# Designing a minibinder against sigma-E

How can a small helical protein grip a surface that mixes oily side chains with charged ones? It must cover the nonpolar groups without cutting polar groups off from water or a partner. Here the target is RNA polymerase sigma-E factor from Streptomycetaceae, and the binder has 83 residues. Every structure and outcome below comes from computational prediction, with no binding measured.

Target sequence: MREAVREREFREFAEARQGQLRRSAYLLCGDWHQAQDLTQTTLMKLYASWGRVRRDGNVEAYARTILTRAFIDQYRKRSWREEPVDEVPEPASAEPVTPELRLVMQAALMELPPRYRAVLVLRFWEDWSVEQTAEALRVTPGTVKSQSARGLVRLRGLVEGLAGETSGR

Starting binder: MSEEEREDREMIEEALEVMERIYDILLDGDEGDPEELERLYFKLQYIIIFLPDEFLRFMRSLRGLSIEEQKRRVREYRRRLRR

Computed backbone of the complex, before any changes:
């Protein structure tokens, strides 16, 4: 494989897909600076394996796997709750739903343990199967199912509680 | 087209697709998996995090309209976006 062809193909993929990767990274990290760093790490690792990955035809899935694994490794053995992200916004305007839902969803996602957050992002943001998610996170399908179910219950309760308070029933 | 505009368009197109899927399920009444509807609502909530304020105003303008009217306006918006 010519190095110039390899570089051009990778650059085209990165330009087309880094926005999607960055958004996924933001859902995991909750911070745009960390999300950008995670995205760059992912692209570097992807480039290192580019020849093999392109031949296999699963580039998008491989990139998401690298991203998610790098995220989990980054937060292994450290407290992810060191940042004080405890905001409970009250809507002040007559147009409450859209801006308030954005803040509620973001806050709720960040309250989940990193592993649960990764499962939910892969399962419901990326629309991955239980099997794909299990393979990427190096856990059993049973673990994915249980963490998905428990994560959804937790996330739903947080969102509904905040939304119910703002809707004024 | 700037990178910001491209990202906004991408997110808006995903939102419109999800919304149309939700409307189709609601209008069919006896079709589909009720868990699919829940998943689509959660996905839309994720997408909202990244949507530009202009599109959020469009979504608010659908409030109170019938599902058929909301679908019609979403399809119109999607058509104009492709130009």

Each variant edits the binder and is compared with the working design, the best one so far.

## 1. I47Y + L56H

The binder's Ile47 lies against the target's Trp125, and its Leu56 against the target's Arg102. With both edits in place, the binder is predicted to underperform the working design. It has no reliable placement on the target. Either larger, more polar ring could be responsible.

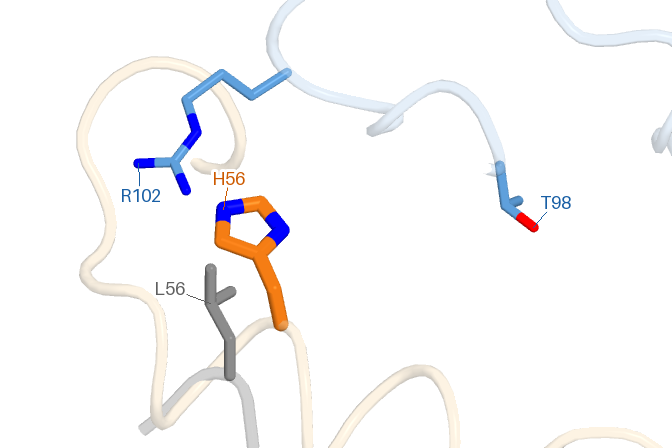
L56H near the target's Thr98 and Arg102, with the old side chain gray, the new one orange and target residues blue. Only one of the repeated predictions is pictured each time, with dashes for its possible hydrogen bonds; a bond that most other predictions lack is treated as absent in the text.

## 2. E7K + E38F

Glu7 in binder helix 1 and Glu38 in helix 2 form salt bridges with the target's Arg22 and Arg156, respectively. The edits are likely detrimental to binding, and the docking becomes uncertain. Losing acidic partners for the arginines is a plausible cause, though the two effects cannot be separated.

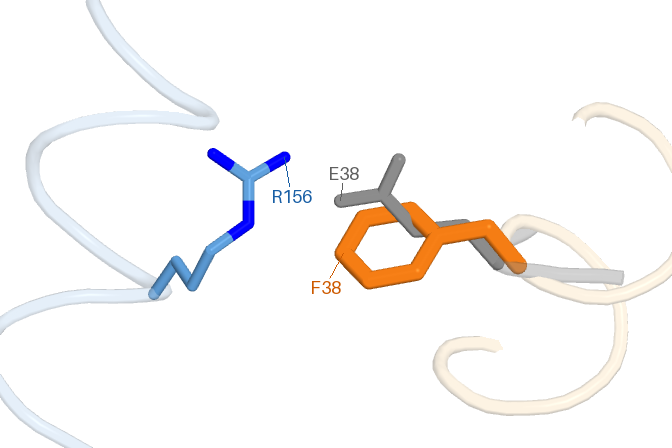
E38F, laid onto the earlier design's pose, beside the target's Arg156.

## 3. F50E

Phe50, at the end of binder helix 2, nestles among the target's Arg23, Tyr26, Leu27, Trp32 and Trp125. The binder bearing F50E underperforms in the prediction and finds no dependable pose. A carboxylate probably suits this largely nonpolar pocket poorly.

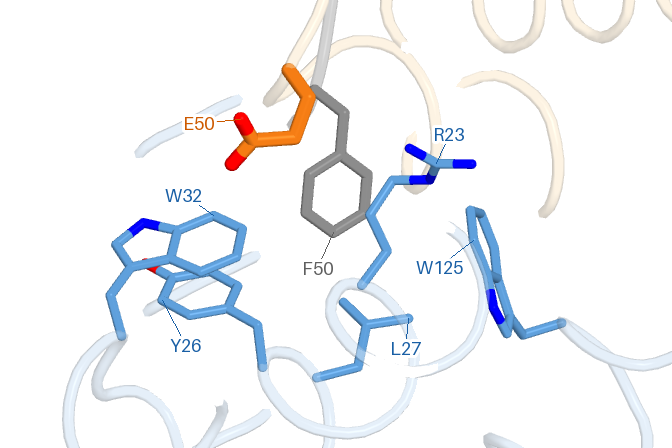
F50E, laid onto the earlier design's pose, among the target's Arg23, Tyr26, Leu27, Trp32 and Trp125.

## 4. F42I

Phe42 in binder helix 2 touches the target's Leu152 and Arg156. With F42I, the binder is expected to outbind the working design, so the edit is kept. Ile42 meets the target's Phe124, and the binder's Ile49 gains a backbone hydrogen bond to the target's Arg102. The smaller side chain may let the helix seat better.

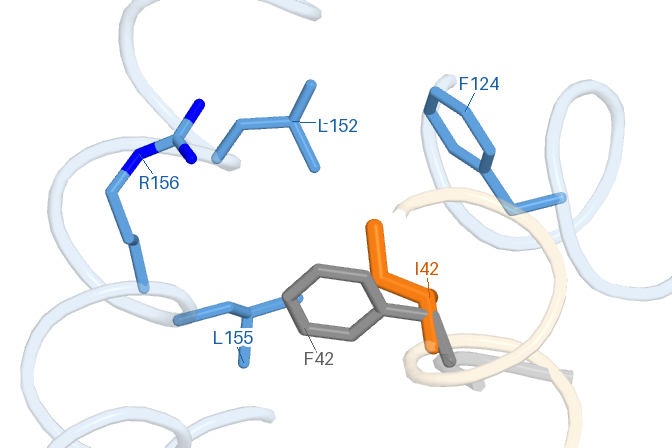
F42I with the target's Phe124, Leu152, Leu155 and Arg156.

## 5. E10P + R39K

The binder's Glu10 pairs with the target's Arg23, while its Arg39 leans on the target's Phe124. These edits are likely to weaken binding. Pro10 loses the salt bridge and may distort helix 1. Lys39 still reaches Phe124 but sits near the target's like-charged Arg123, so either edit could contribute.

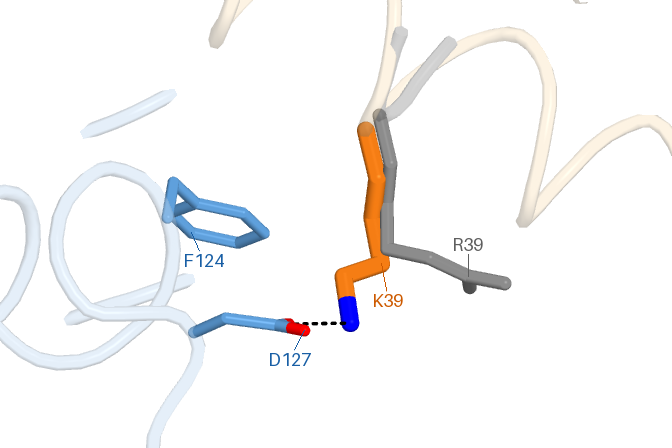
R39K with the target's Phe124 and Asp127.

## 6. R60N

Arg60 in binder helix 3 has no lasting target contact. The binder bearing R60N far outperforms the working design in the prediction and replaces it. Asn60 rests against the target's Val97 and hydrogen-bonds to its backbone. The pose shifts, adding hydrogen bonds from the binder's Glu10 and Gln45 to the target's Gln20 and Leu155 backbone, respectively. A short amide seems well suited to the exposed loop backbone around Val97.

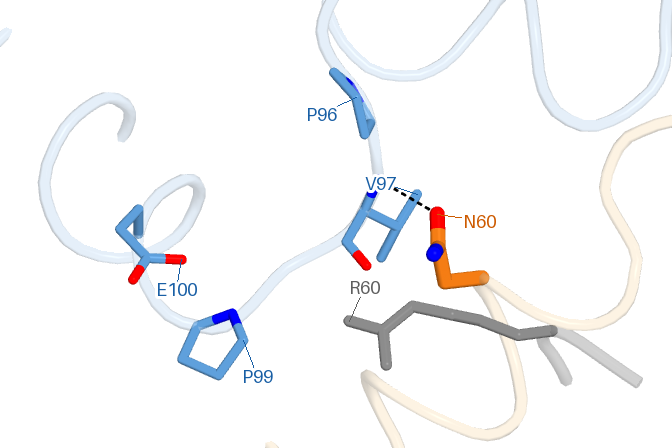
R60N with the target's Pro96, Val97, Pro99 and Glu100.

## 7. S66H

Ser66, in a binder loop, only grazes the target's Thr166. With S66H, the binder is predicted to match the working design, which stays unchanged. His66 merely brushes the target's Arg169, suggesting a peripheral position.

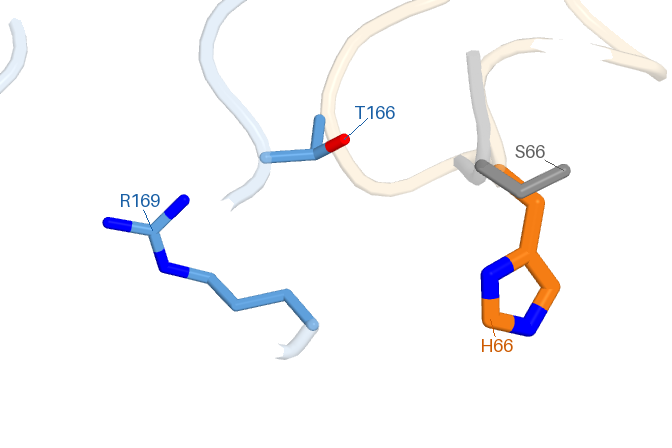
S66H with the target's Thr166 and Arg169.

## 8. F50S

The binder's Phe50 still occupies the pocket lined by the target's Tyr26, Trp32 and Trp125. F50S is likely very detrimental to binding. No trustworthy pose emerges, presumably because small, polar serine leaves the pocket empty.

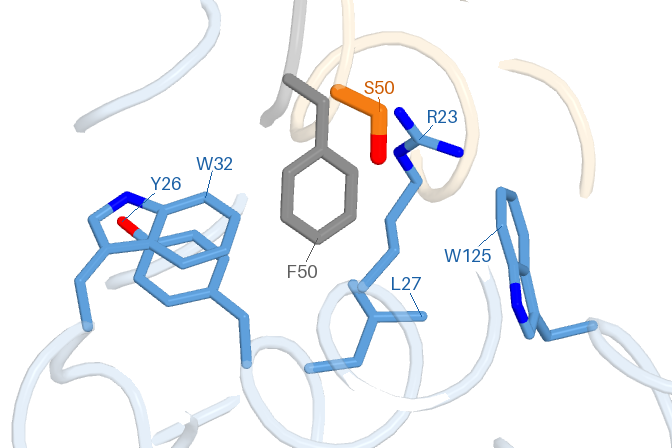
F50S with the target's Arg23, Tyr26, Leu27, Trp32 and Trp125.

## 9. L44I

Leu44 in binder helix 2 contacts the target's Leu162. The binder bearing L44I is modelled to underperform. Ile44 makes no steady contact, and the binder's links to the target's Gln20 and, through Ile42, Leu155 disappear. Branching closer to the backbone may cost the necessary reach.

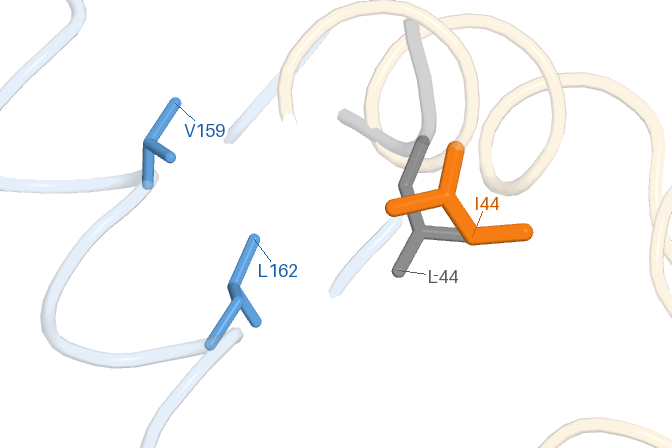
L44I with the target's Val159 and Leu162.

## 10. Q45L + L51Y

The binder's Gln45 touches the target's Met105 and hydrogen-bonds to the backbone of Leu155, Leu158 and Val159. Its Leu51 makes a backbone hydrogen bond to the target's Arg102. With both edits, the binder is expected to fall far below the working design. Tyr51 keeps its bond, while Leu45 makes only nonpolar contacts, with the target's Met105, Val159 and Leu162. Other contacts also loosen, but neither edit can be singled out.

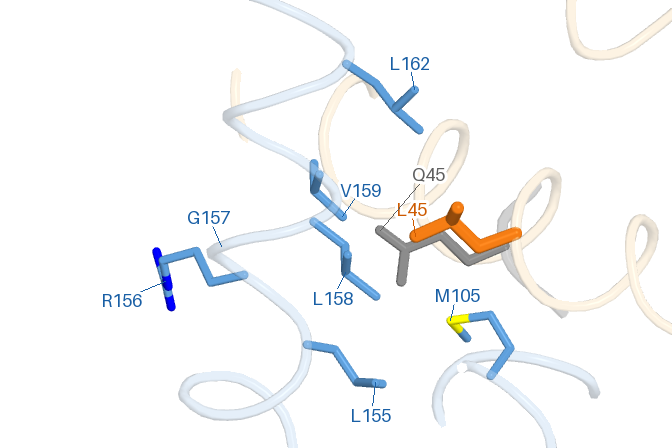
Q45L with the target's Met105, Leu155 to Val159, and Leu162.

## 11. F50M

Methionine replaces the binder's Phe50 ring in the target's aromatic pocket. The edit is likely very harmful to binding. Met50 retains the target's Arg23 and Leu27 but loses Tyr26, Trp32 and Trp125. Taken with glutamate and serine, this suggests that the pocket needs a broad, flat ring as well as hydrophobicity.

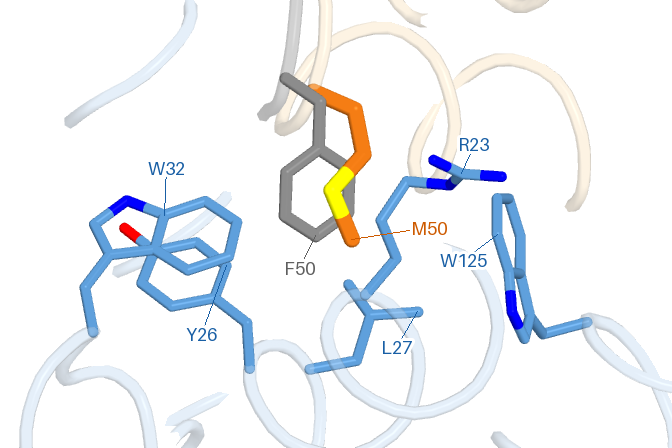
F50M with the target's Arg23, Tyr26, Leu27, Trp32 and Trp125.

## 12. M59E

Met59 in binder helix 3 spans the target's Val97 and Leu162. The binder bearing M59E fares far worse in the prediction. Glu59 holds neither residue, the pose shifts, and helix 2 loses contacts with the target's Leu155 and Val159. A charge is probably costly between these nonpolar side chains.

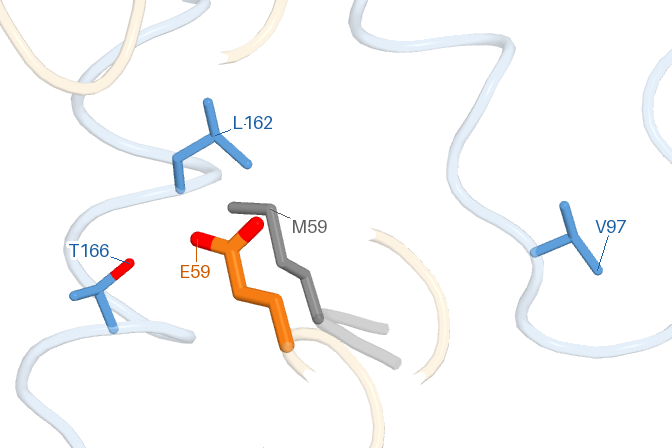
M59E with the target's Val97, Leu162 and Thr166.

## 13. Y46F

Tyr46 in binder helix 2 sits among the target's Leu27, Leu109, Trp125 and Leu155. With Y46F, the binder is predicted to outbind the working design, and the edit carries forward. Phe46 gives up Leu155 but adds the target's Leu120, Val121 and Phe124. Shedding the hydroxyl probably lets the ring settle into this oily hollow.

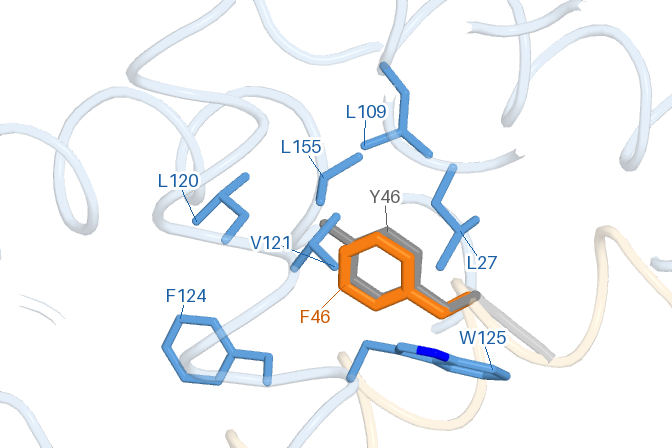
Y46F with the target's Leu27, Leu109, Leu120, Val121, Phe124, Trp125 and Leu155.

## 14. M59L

The binder's Met59 again bridges the target's Val97 and Leu162. M59L is likely neutral for binding and is not adopted. Leu59 keeps only Leu162, while polar contacts rearrange around the target's Glu165. Given the glutamate result, nonpolar character seems to matter more here than exact shape.

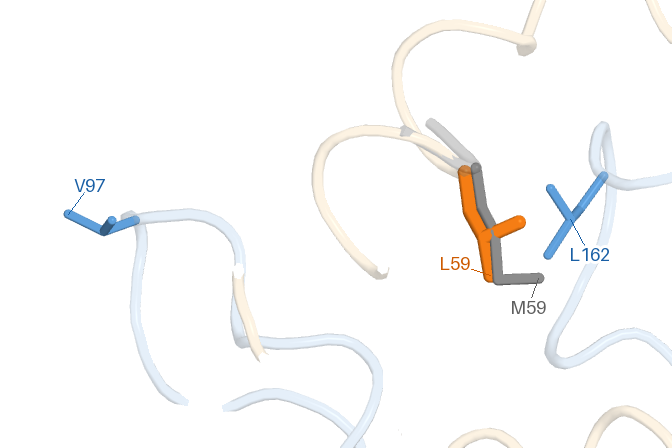
M59L with the target's Val97 and Leu162.

## 15. E14M + Y41T

The binder's Glu14 has no consistent partner, and its Tyr41 covers the target's Val159 and Ala163. The binder bearing both edits performs like the working design in the prediction, so neither is kept. Met14 reaches the target's Trp125, while Thr41 loses contact. The effects may cancel, or both may be small.

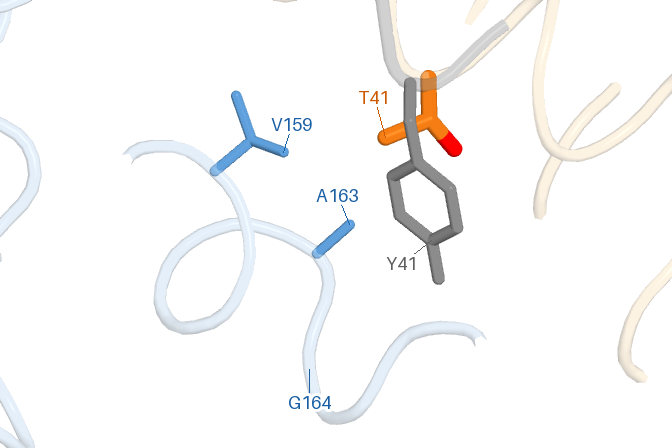
Y41T with the target's Val159, Ala163 and Gly164.

## 16. Q45G + I47L

The binder's Gln45 touches the target's Met105 and Val159 and bonds to the Leu155 backbone, while its Ile47 now only skims the target's Trp125. With both edits, the binder is expected to outbind the working design, and both are kept. Leu47 sits firmly against Trp125, Gly45 makes only faint contacts, and the binder's Gly64 gains a backbone hydrogen bond with the target's Glu165. Leucine's fit or the room left by glycine could explain the gain. Either way, the Gln45 hydrogen bonds appear dispensable in this combination.

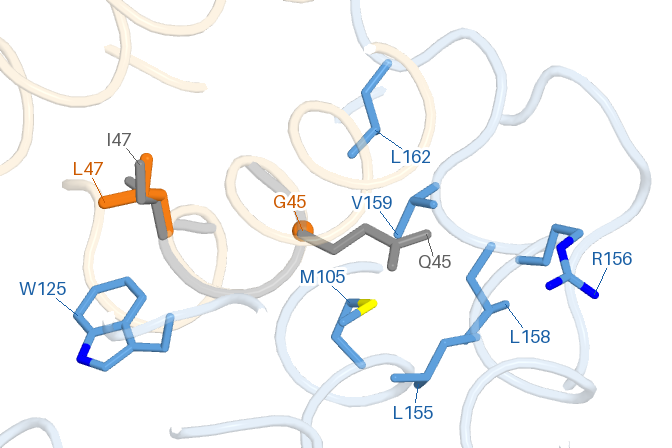
Q45G + I47L with the target's Met105, Trp125, Leu155, Arg156, Leu158, Val159 and Leu162.

## What this target wants

The best design carries F42I + Q45G + Y46F + I47L + R60N. Its interface is confidently modelled, and it is predicted to bind far better than the starting binder.

Final binder: MSEEEREDREMIEEALEVMERIYDILLDGDEGDPEELERLYIKLGFLIIFLPDEFLRFMNSLRGLSIEEQKRRVREYRRRLRR

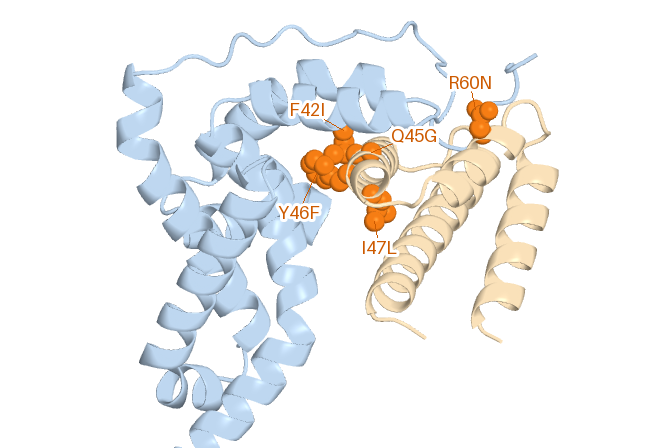
The final complex, with the target pale blue, the binder pale orange and side chains that differ from the start as orange spheres.

The predictions favor a nonpolar face on binder helix 2. Phe50 fills the target's Tyr26, Trp32 and Trp125 pocket, Phe46 lies beside the target's Leu109 and Phe124, compact Ile42 also meets Phe124, and Leu44 reaches the target's Leu162. Gly45 and Leu47 are supported only as a pair.

On binder helix 3, they favor methionine or leucine at 59 and asparagine at 60, which bonds to the target's Val97 backbone. Acidic binder residues at 10, 38 and 53 face the target's Arg23, Arg156 and Arg102, although none is tested alone.

The changes to avoid, by these predictions, are loss of the ring at binder position 50, a negative charge at 59, isoleucine at 44 and a return of the hydroxyl at 46.